The target is a MOSC domain-containing protein from Chloroflexota, and the sequence shown may cover only one domain. Its binding site consists mainly of strands and loops.

Target: MSNARVDSLHLHEQHGEPPRQVAEAAGTVGGGLIGDSHGNRPARAVLVVDRTTHDALGLTPGDLREQITVTGLSGVTTLAPGTEVRIGGLTLRVNGECEPCTHIGEMNGRADVEAFRTSLEHRRGALCTVVAVDGPVRVGDPVEVLVAA

Starting binder, a 124-residue nanobody: AVQLQASGGGFVQPGGSLRLSCAASGFTFSDYSMGWFRQAPGKEREFVSYIFYIDDSTYYEDSVKGRFTISRDNSKNTVYLQMNSLRAEDTATYYCAAHRISKDGGDGSEIIYWGQGTQVTVSS

This is the structural model for those sequences.
């Protein structure tokens, strides 16, 4: 049994604007979180990052442009494509890992954007689609990797 | 050059059926998940259906479950949407899309291709 939990939730309402931290969110099958601008891009509708990435790099949840920050799932970024993860009332399907670029370092004011990019390899997050909705996701909700092939 | 050519739209009465096709070229079709989306006048584009490339799992927006069926034929590089029991609310331009997450996709790791739309009009 996993002890993984939702640490924080963020909605990206407008491109280029800071995300808004929320206590709960609704999901849409085939997309992401309602109110987030990524919903019409199913393969990357939800970015999930484990808090260990933030802690290792001196970041605050949301700094990696993720919608869902989790604790207790340090391997989330490298989950195999097709893996399903239950997060509160949502079931997400992993499509692949988010490849870091230097732009995220620029957004975080890093002097050495290439060093920052390299530090994110295999820890930048998993790109997911919401595939089932059974209720909202809330901060503190359980996170469980469902057994996949 | 990448192309996604959607076809099969038309004018149909409520309760009728249509079958949309989307023929693909310029990429390795079997490596991509395929989706159908629609946009009615004055509304945002919305998800209709998706077929995942690894195991052909299918997903549907709630209002079309039981009425629409997505399928793909990798030998013909084509995705289909069978639409039964059509309603006036299904009137929209329908778009196919090909999606893949890959490190070759650059920023955001997404490779996405959109097709041209095909019009579906359901009216009595």
């Amino acid at each position: 049994m996993s002890n993984a939990r939702v640490d924080s939730l963020h909605l990206h309402e407008q491109h280029g604007e800071p995300p808004r931290q929320v206590a709960e969110a609704a999901g849409t099958v085939g997309g992401g979180l309602i109110g987030d601008s990524h919903g019409n891009r199913p393969a990357r509708a939800v970015l999930v990052v484990d808090r260990t990435t933030h802690d290792a790099l001196g970041l605050t949840p949301g700094d990696l442009r993720e919608q869902i920050t989790v604790t207790g799932l340090s391997g989330v970024t490298t989950l195999a494509p097709g893996t399903e993860v239950r997060i509160g009332g949502l079931t997400l399907r992993v499509n692949g890992e988010c490849e870091p670029c230097t732009h995220i370092g620029e957004m975080n004011g890093r002097a050495d954007v290439e060093a920052f990019r390299t530090s994110l390899e295999h820890r930048r997050g998993a790109l997911c689609t919401v595939v089932a909705v059974d209720g909202p996701v809330r901060v503190g909700d359980p996170v469980e990797v469902l057994v996949a092939a | 050059a990448v192309q996604l050519q959607a076809s099969g739209g038309g004018f149909v009465q409520p309760g009728g059926s249509l079958r949309l096709s989307c023929a693909a070229s310029g990429f390795t079709f079997s490596d991509y998940s395929m989706g159908w989306f629609r946009q009615a006048p004055g509304k945002e584009r919305e998800f209709v259906s998706y077929i995942f490339y690894i195991d052909d799992s299918t997903y549907y927006e709630d209002s079309v479950k039981g009425r629409f069926t997505i399928s793909r034929d990798n030998s013909k590089n084509t995705v289909y949407l069978q639409m039964n029991s059509l309603r006036a609310e299904d009137t929209a331009t329908y778009y196919c899309a090909a999606h893949r997450i890959s490190k070759d996709g650059g920023d955001g790791s997404e490779i996405i291709y959109w097709g041209q739309g095909t019009q579906v009009t359901v009216s009595s």

Numbering is sequential along each chain, rather than following an antibody scheme. Initially, the binder's CDR2 meets target strand residues R93 and V131, CDR3 reaches the loops around target P42 and E99, and framework F47 rests on target V29 and G30. All structures are model-generated, and every effect on binding is predicted from them rather than measured.

## Round 1: position 99

The CDR3 edit H99->M ranks better than the start and becomes the running best. Both side chains contact target P42, whose nonpolar ring may suit methionine better. Nearby, binder E110 trades a salt bridge to target R41 for a hydrogen bond to the target A43 backbone.

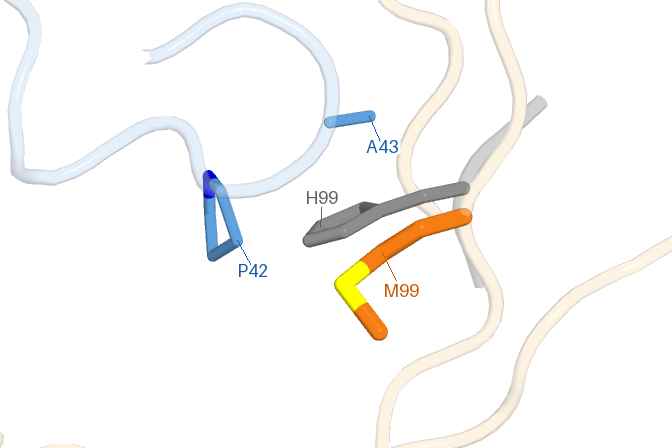
H99->M beside target P42 and A43, with the old side chain gray, the new one orange and target residues blue. Throughout, dashed lines are the polar contacts of just the one model drawn; the description keeps to bonds found in a majority of the models.

## Round 2: position 59

Y59->I, in CDR2, has a large positive predicted effect and is kept. Tyrosine hydrogen-bonds to target E84 and R93. Isoleucine gives up those bonds, keeps target V131 and adds V29, while binder F52 gains target T129 and V131. Hydrophobic packing around the valines appears to outweigh the lost bonds.

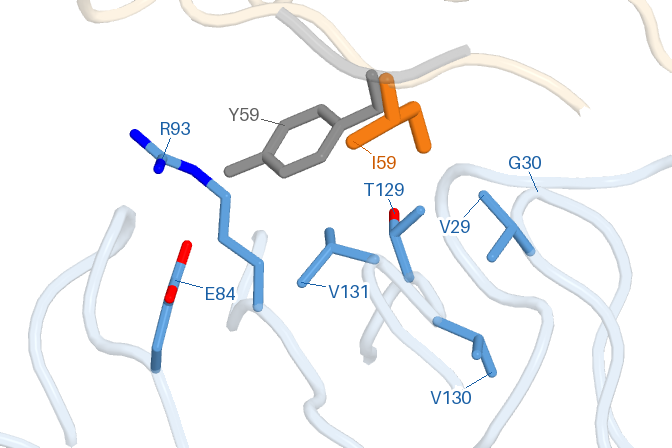
Y59->I with target V29, E84, R93 and V131.

## Round 3: position 105

With G105->S in CDR3, the ranking is essentially unchanged, and the running best stands. Glycine only grazes target E99, and serine finds no stable partner.

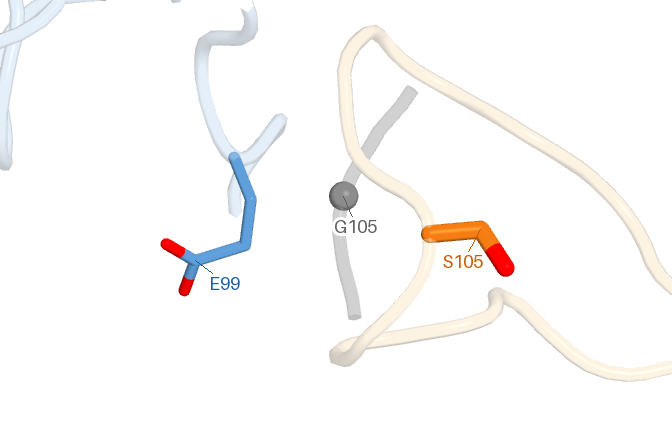
G105->S near target E99.

## Round 4: position 52

The CDR2 edit F52->L ranks far worse and is dropped. Phenylalanine lies against target R93, T129 and V131. The leucine variant cannot be placed reliably, so its contacts are unknown, but hydrophobicity alone seems insufficient here.

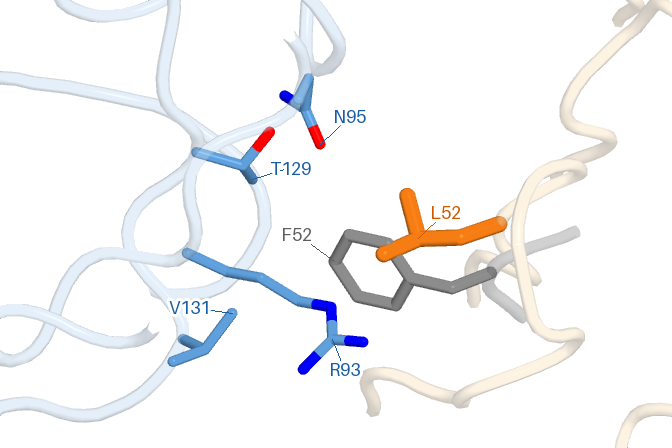
F52->L with target R93, T129 and V131.

## Round 5: position 52

F52->D underperforms in silico and is discarded. Aspartate forms a salt bridge with target R93 but loses T129 and V131. The charge pair apparently cannot replace the ring's broad packing surface.

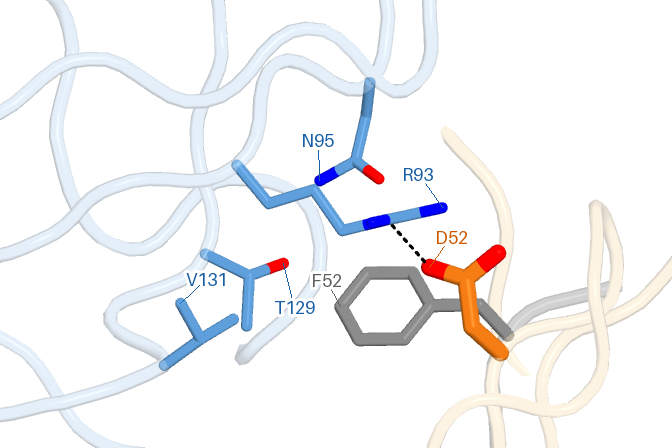
F52->D with target R93, T129 and V131.

## Round 6: position 59

For I59->Q, the predicted effect is strongly negative, so isoleucine stays. Glutamine still touches target V29 and V131 and adds a hydrogen bond to R93. However, binder F52 loses target T129 and V131, and binder D55 loses its salt bridge to target R93. A polar amide probably fits poorly against the valines.

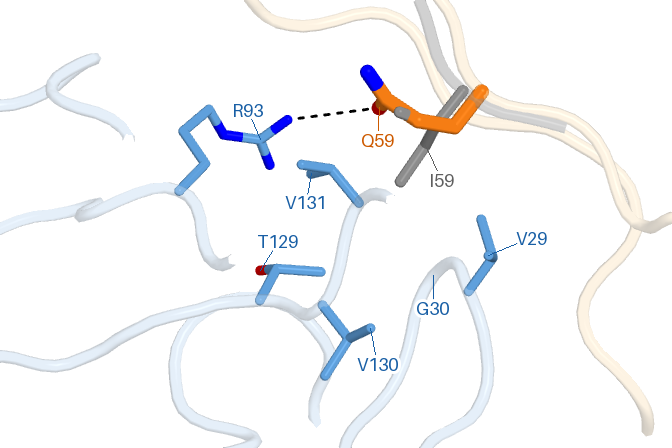
I59->Q with target V29, R93 and V131.

## Round 7: position 52

F52->Y ranks far worse than the running best, which is retained. Tyrosine keeps target R93 and hydrogen-bonds to the G82 backbone, but leaves T129 and V131. Binder I59 also loses target V29. Accommodating the hydroxyl may pull CDR2 away from its nonpolar partners.

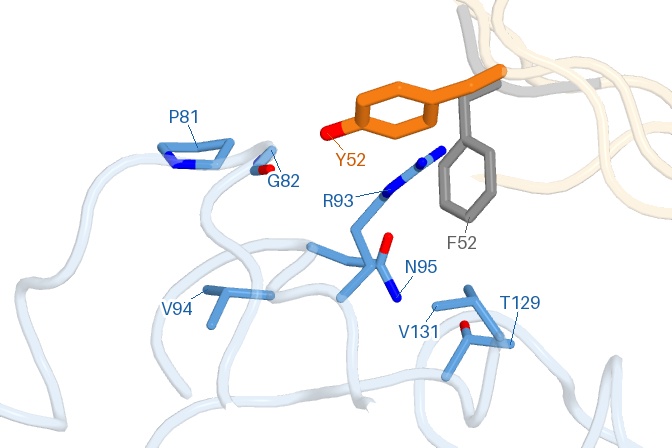
F52->Y with target G82, R93, T129 and V131.

## Round 8: position 105

G105->Y makes no appreciable predicted difference and is not kept. A marginal contact with target E99 gives way to one with target C101, so even a large ring finds little to engage.

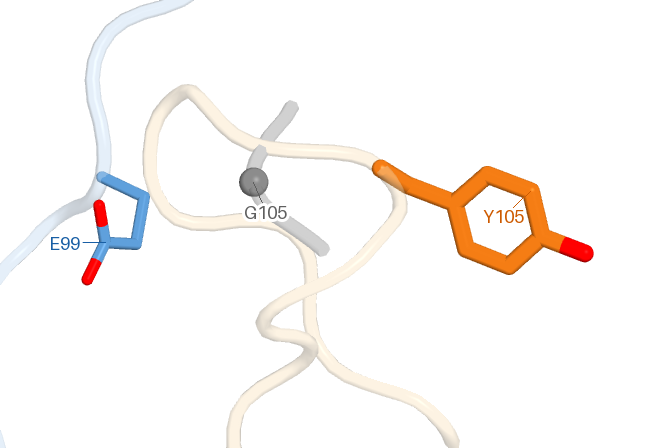
G105->Y near target E99.

## Round 9: position 103

In CDR3, K103->R ranks about level with the running best, and lysine remains. Both positive side chains merely brush target E99, without forming a salt bridge.

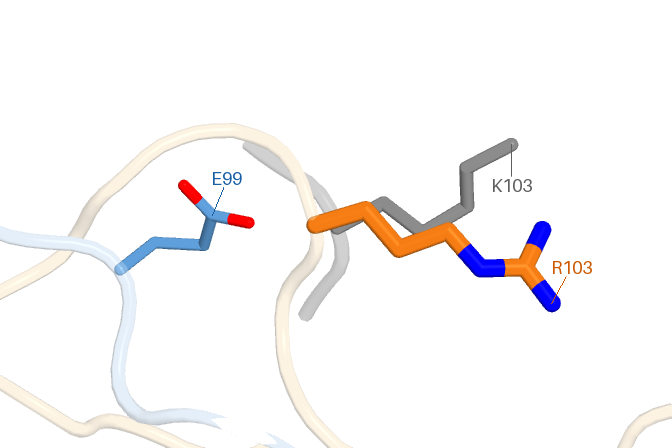
K103->R near target E99.

## Round 10: position 99

M99->K underperforms by a wide margin in silico and is rejected. Methionine's packing against target P42 disappears, lysine only skims target A43 and T129, and the binder shifts position. A charge is probably unwelcome beside the proline.

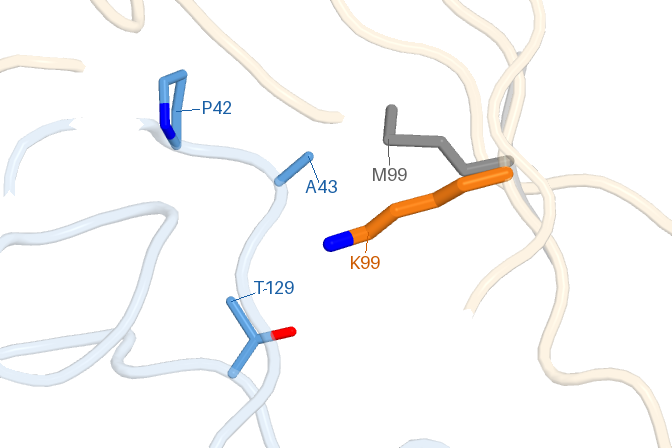
M99->K with target P42, A43 and T129.

## Round 11: position 33

The predicted effect of S33->T, in CDR1, is positive, and the edit joins the running best. Neither residue contacts the target consistently. Elsewhere, binder Y50 gains packing and a backbone hydrogen bond at target G30, while other contacts lapse, including binder F52 with target T129. The benefit may be indirect, and the contacts do not settle its cause.

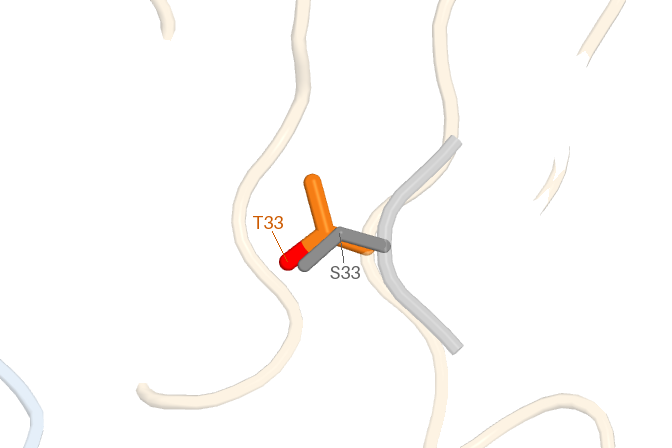
S33->T, with no target residue close enough to be drawn.

## Round 12: position 59

The reversion I59->Y ranks worse and is set aside. Tyrosine recovers its hydrogen bonds to target E84 and R93 but gives up V29, and binder F52 loses target V131. As in round 2, aliphatic packing seems preferable here.

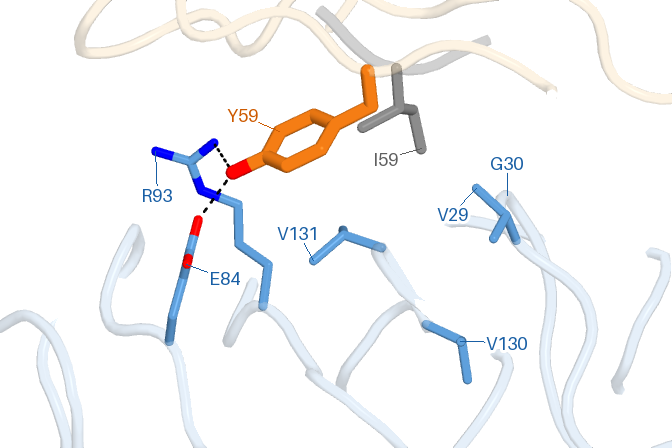
I59->Y with target V29, E84, R93 and V131.

## Round 13: position 110

E110->W, in CDR3, has a negative predicted effect and is dropped. Glutamate lies against target R41 and A43 and hydrogen-bonds to the A43 backbone, whereas tryptophan contacts target N95. Binder D107 also loses target E99 and C101, suggesting that the bulky ring disturbs the loop.

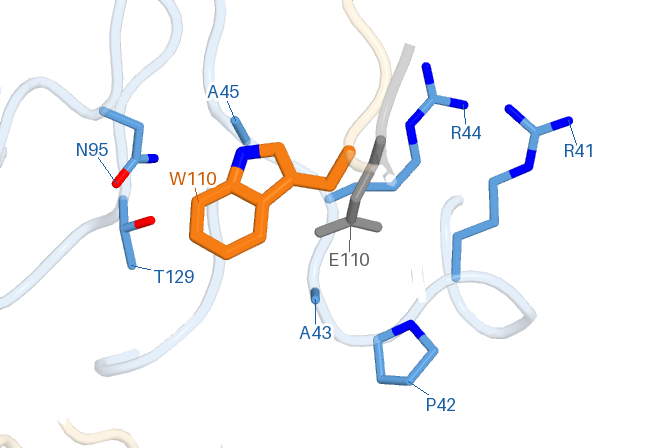
E110->W with target R41, A43 and N95.

## Round 14: position 52

With F52->Q, the design ranks far worse, so phenylalanine stays. Glutamine retains target R93 but not V131, and binder I59 loses target V29. A flexible amide seems a poor substitute for the flat, nonpolar ring.

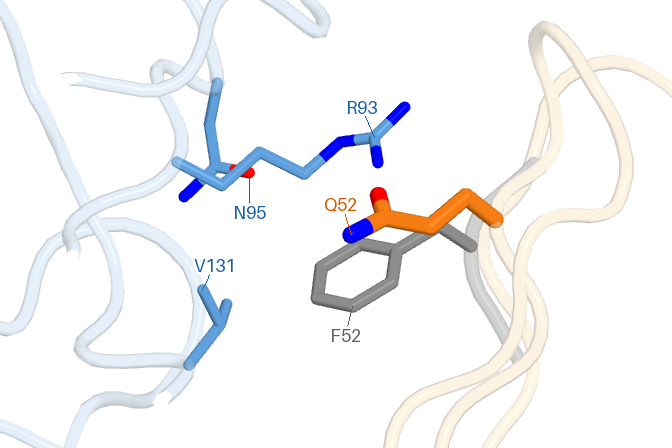
F52->Q with target R93, N95 and V131.

## Round 15: position 52

F52->Y, now alongside binder T33, underperforms in silico and is again discarded, though the drop is smaller than before. Tyrosine contacts target R93 but loses V131, consistent with the hydroxyl changing how the ring sits.

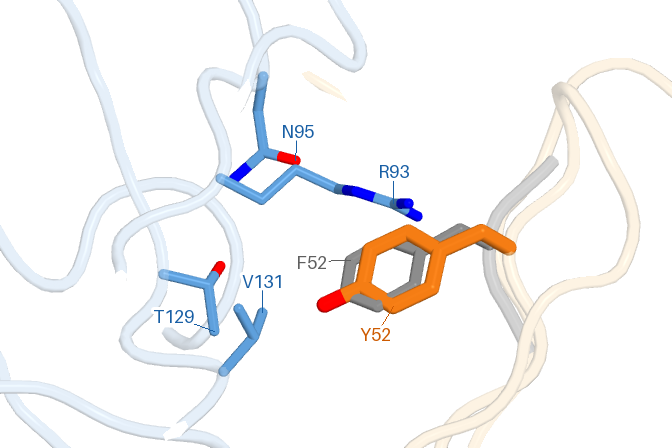
F52->Y with target R93, N95, T129 and V131.

## Round 16: position 50

The CDR2 edit Y50->S is roughly neutral in silico and is not adopted. Serine loses tyrosine's contacts with target G30 and P42. Binder D55 and S57 also lose their bonds to target R93, and binder F52 trades target V131 for G82. Binder F37 regains target P42, which may compensate, but the contacts do not readily explain the tolerance.

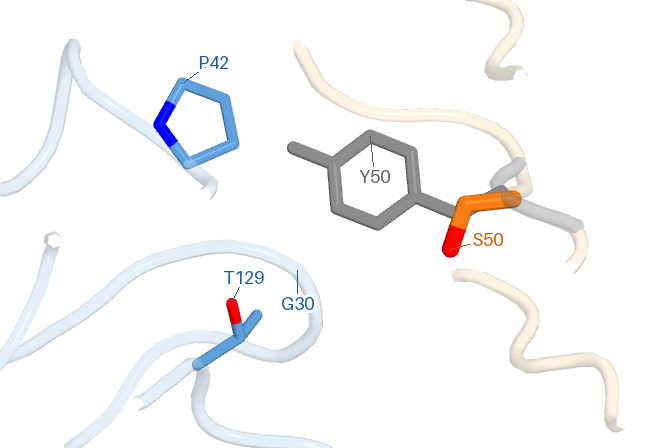
Y50->S with target G30, P42 and T129.

## Round 17: position 101

I101->S, in CDR3, has a large negative predicted effect and is rejected. Isoleucine nestles among target A43, R44, N95 and L127, while serine scarcely reaches R44 and L127. Binder D107 also loses target E99, C101 and R124, suggesting that isoleucine anchors the loop.

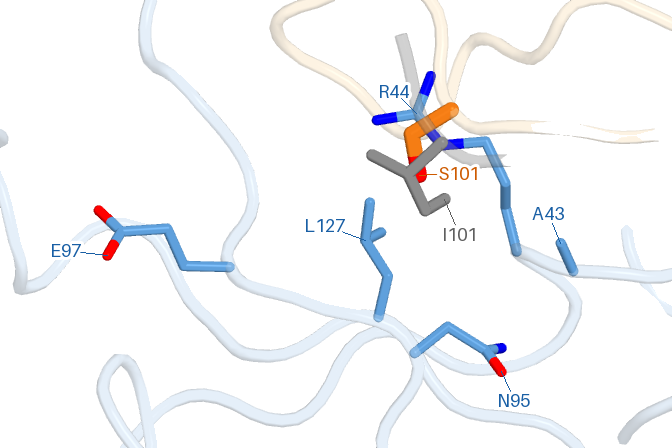
I101->S with target A43, R44, N95 and L127.

## What the target favors

The overall best design carries H99->M, Y59->I and S33->T. It ranks far better than the start, and its interface is predicted with confidence.

Final binder: AVQLQASGGGFVQPGGSLRLSCAASGFTFSDYTMGWFRQAPGKEREFVSYIFYIDDSTIYEDSVKGRFTISRDNSKNTVYLQMNSLRAEDTATYYCAAMRISKDGGDGSEIIYWGQGTQVTVSS

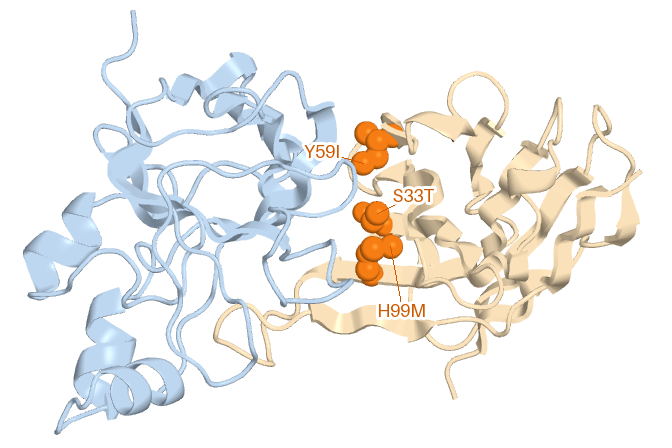
The final complex, with the target pale blue, the binder pale orange and side chains that differ from the start as orange spheres.

In CDR2, the predictions favor nonpolar packing: isoleucine at 59 against target V29 and V131, and phenylalanine at 52 against target R93 and V131. Replacements at these positions rank worse even when they add a hydrogen bond or salt bridge, and neither leucine nor tyrosine substitutes for phenylalanine. Binder D55 and S57 supply polar partners for target R93, although those bonds appear dispensable in round 16.

In CDR3, the predictions favor uncharged methionine at 99 against target P42, hydrophobic isoleucine at 101 beside target A43 and L127, and glutamate over tryptophan at 110 near target R41 and A43. In CDR1, threonine is preferred to serine at 33 despite making no steady contact. Binder positions 50, 103 and 105 tolerate the edits tried, without gain. The main things to avoid, by these predictions, are polar side chains at binder 52 and 59, a positive charge at 99 and a small polar residue at 101.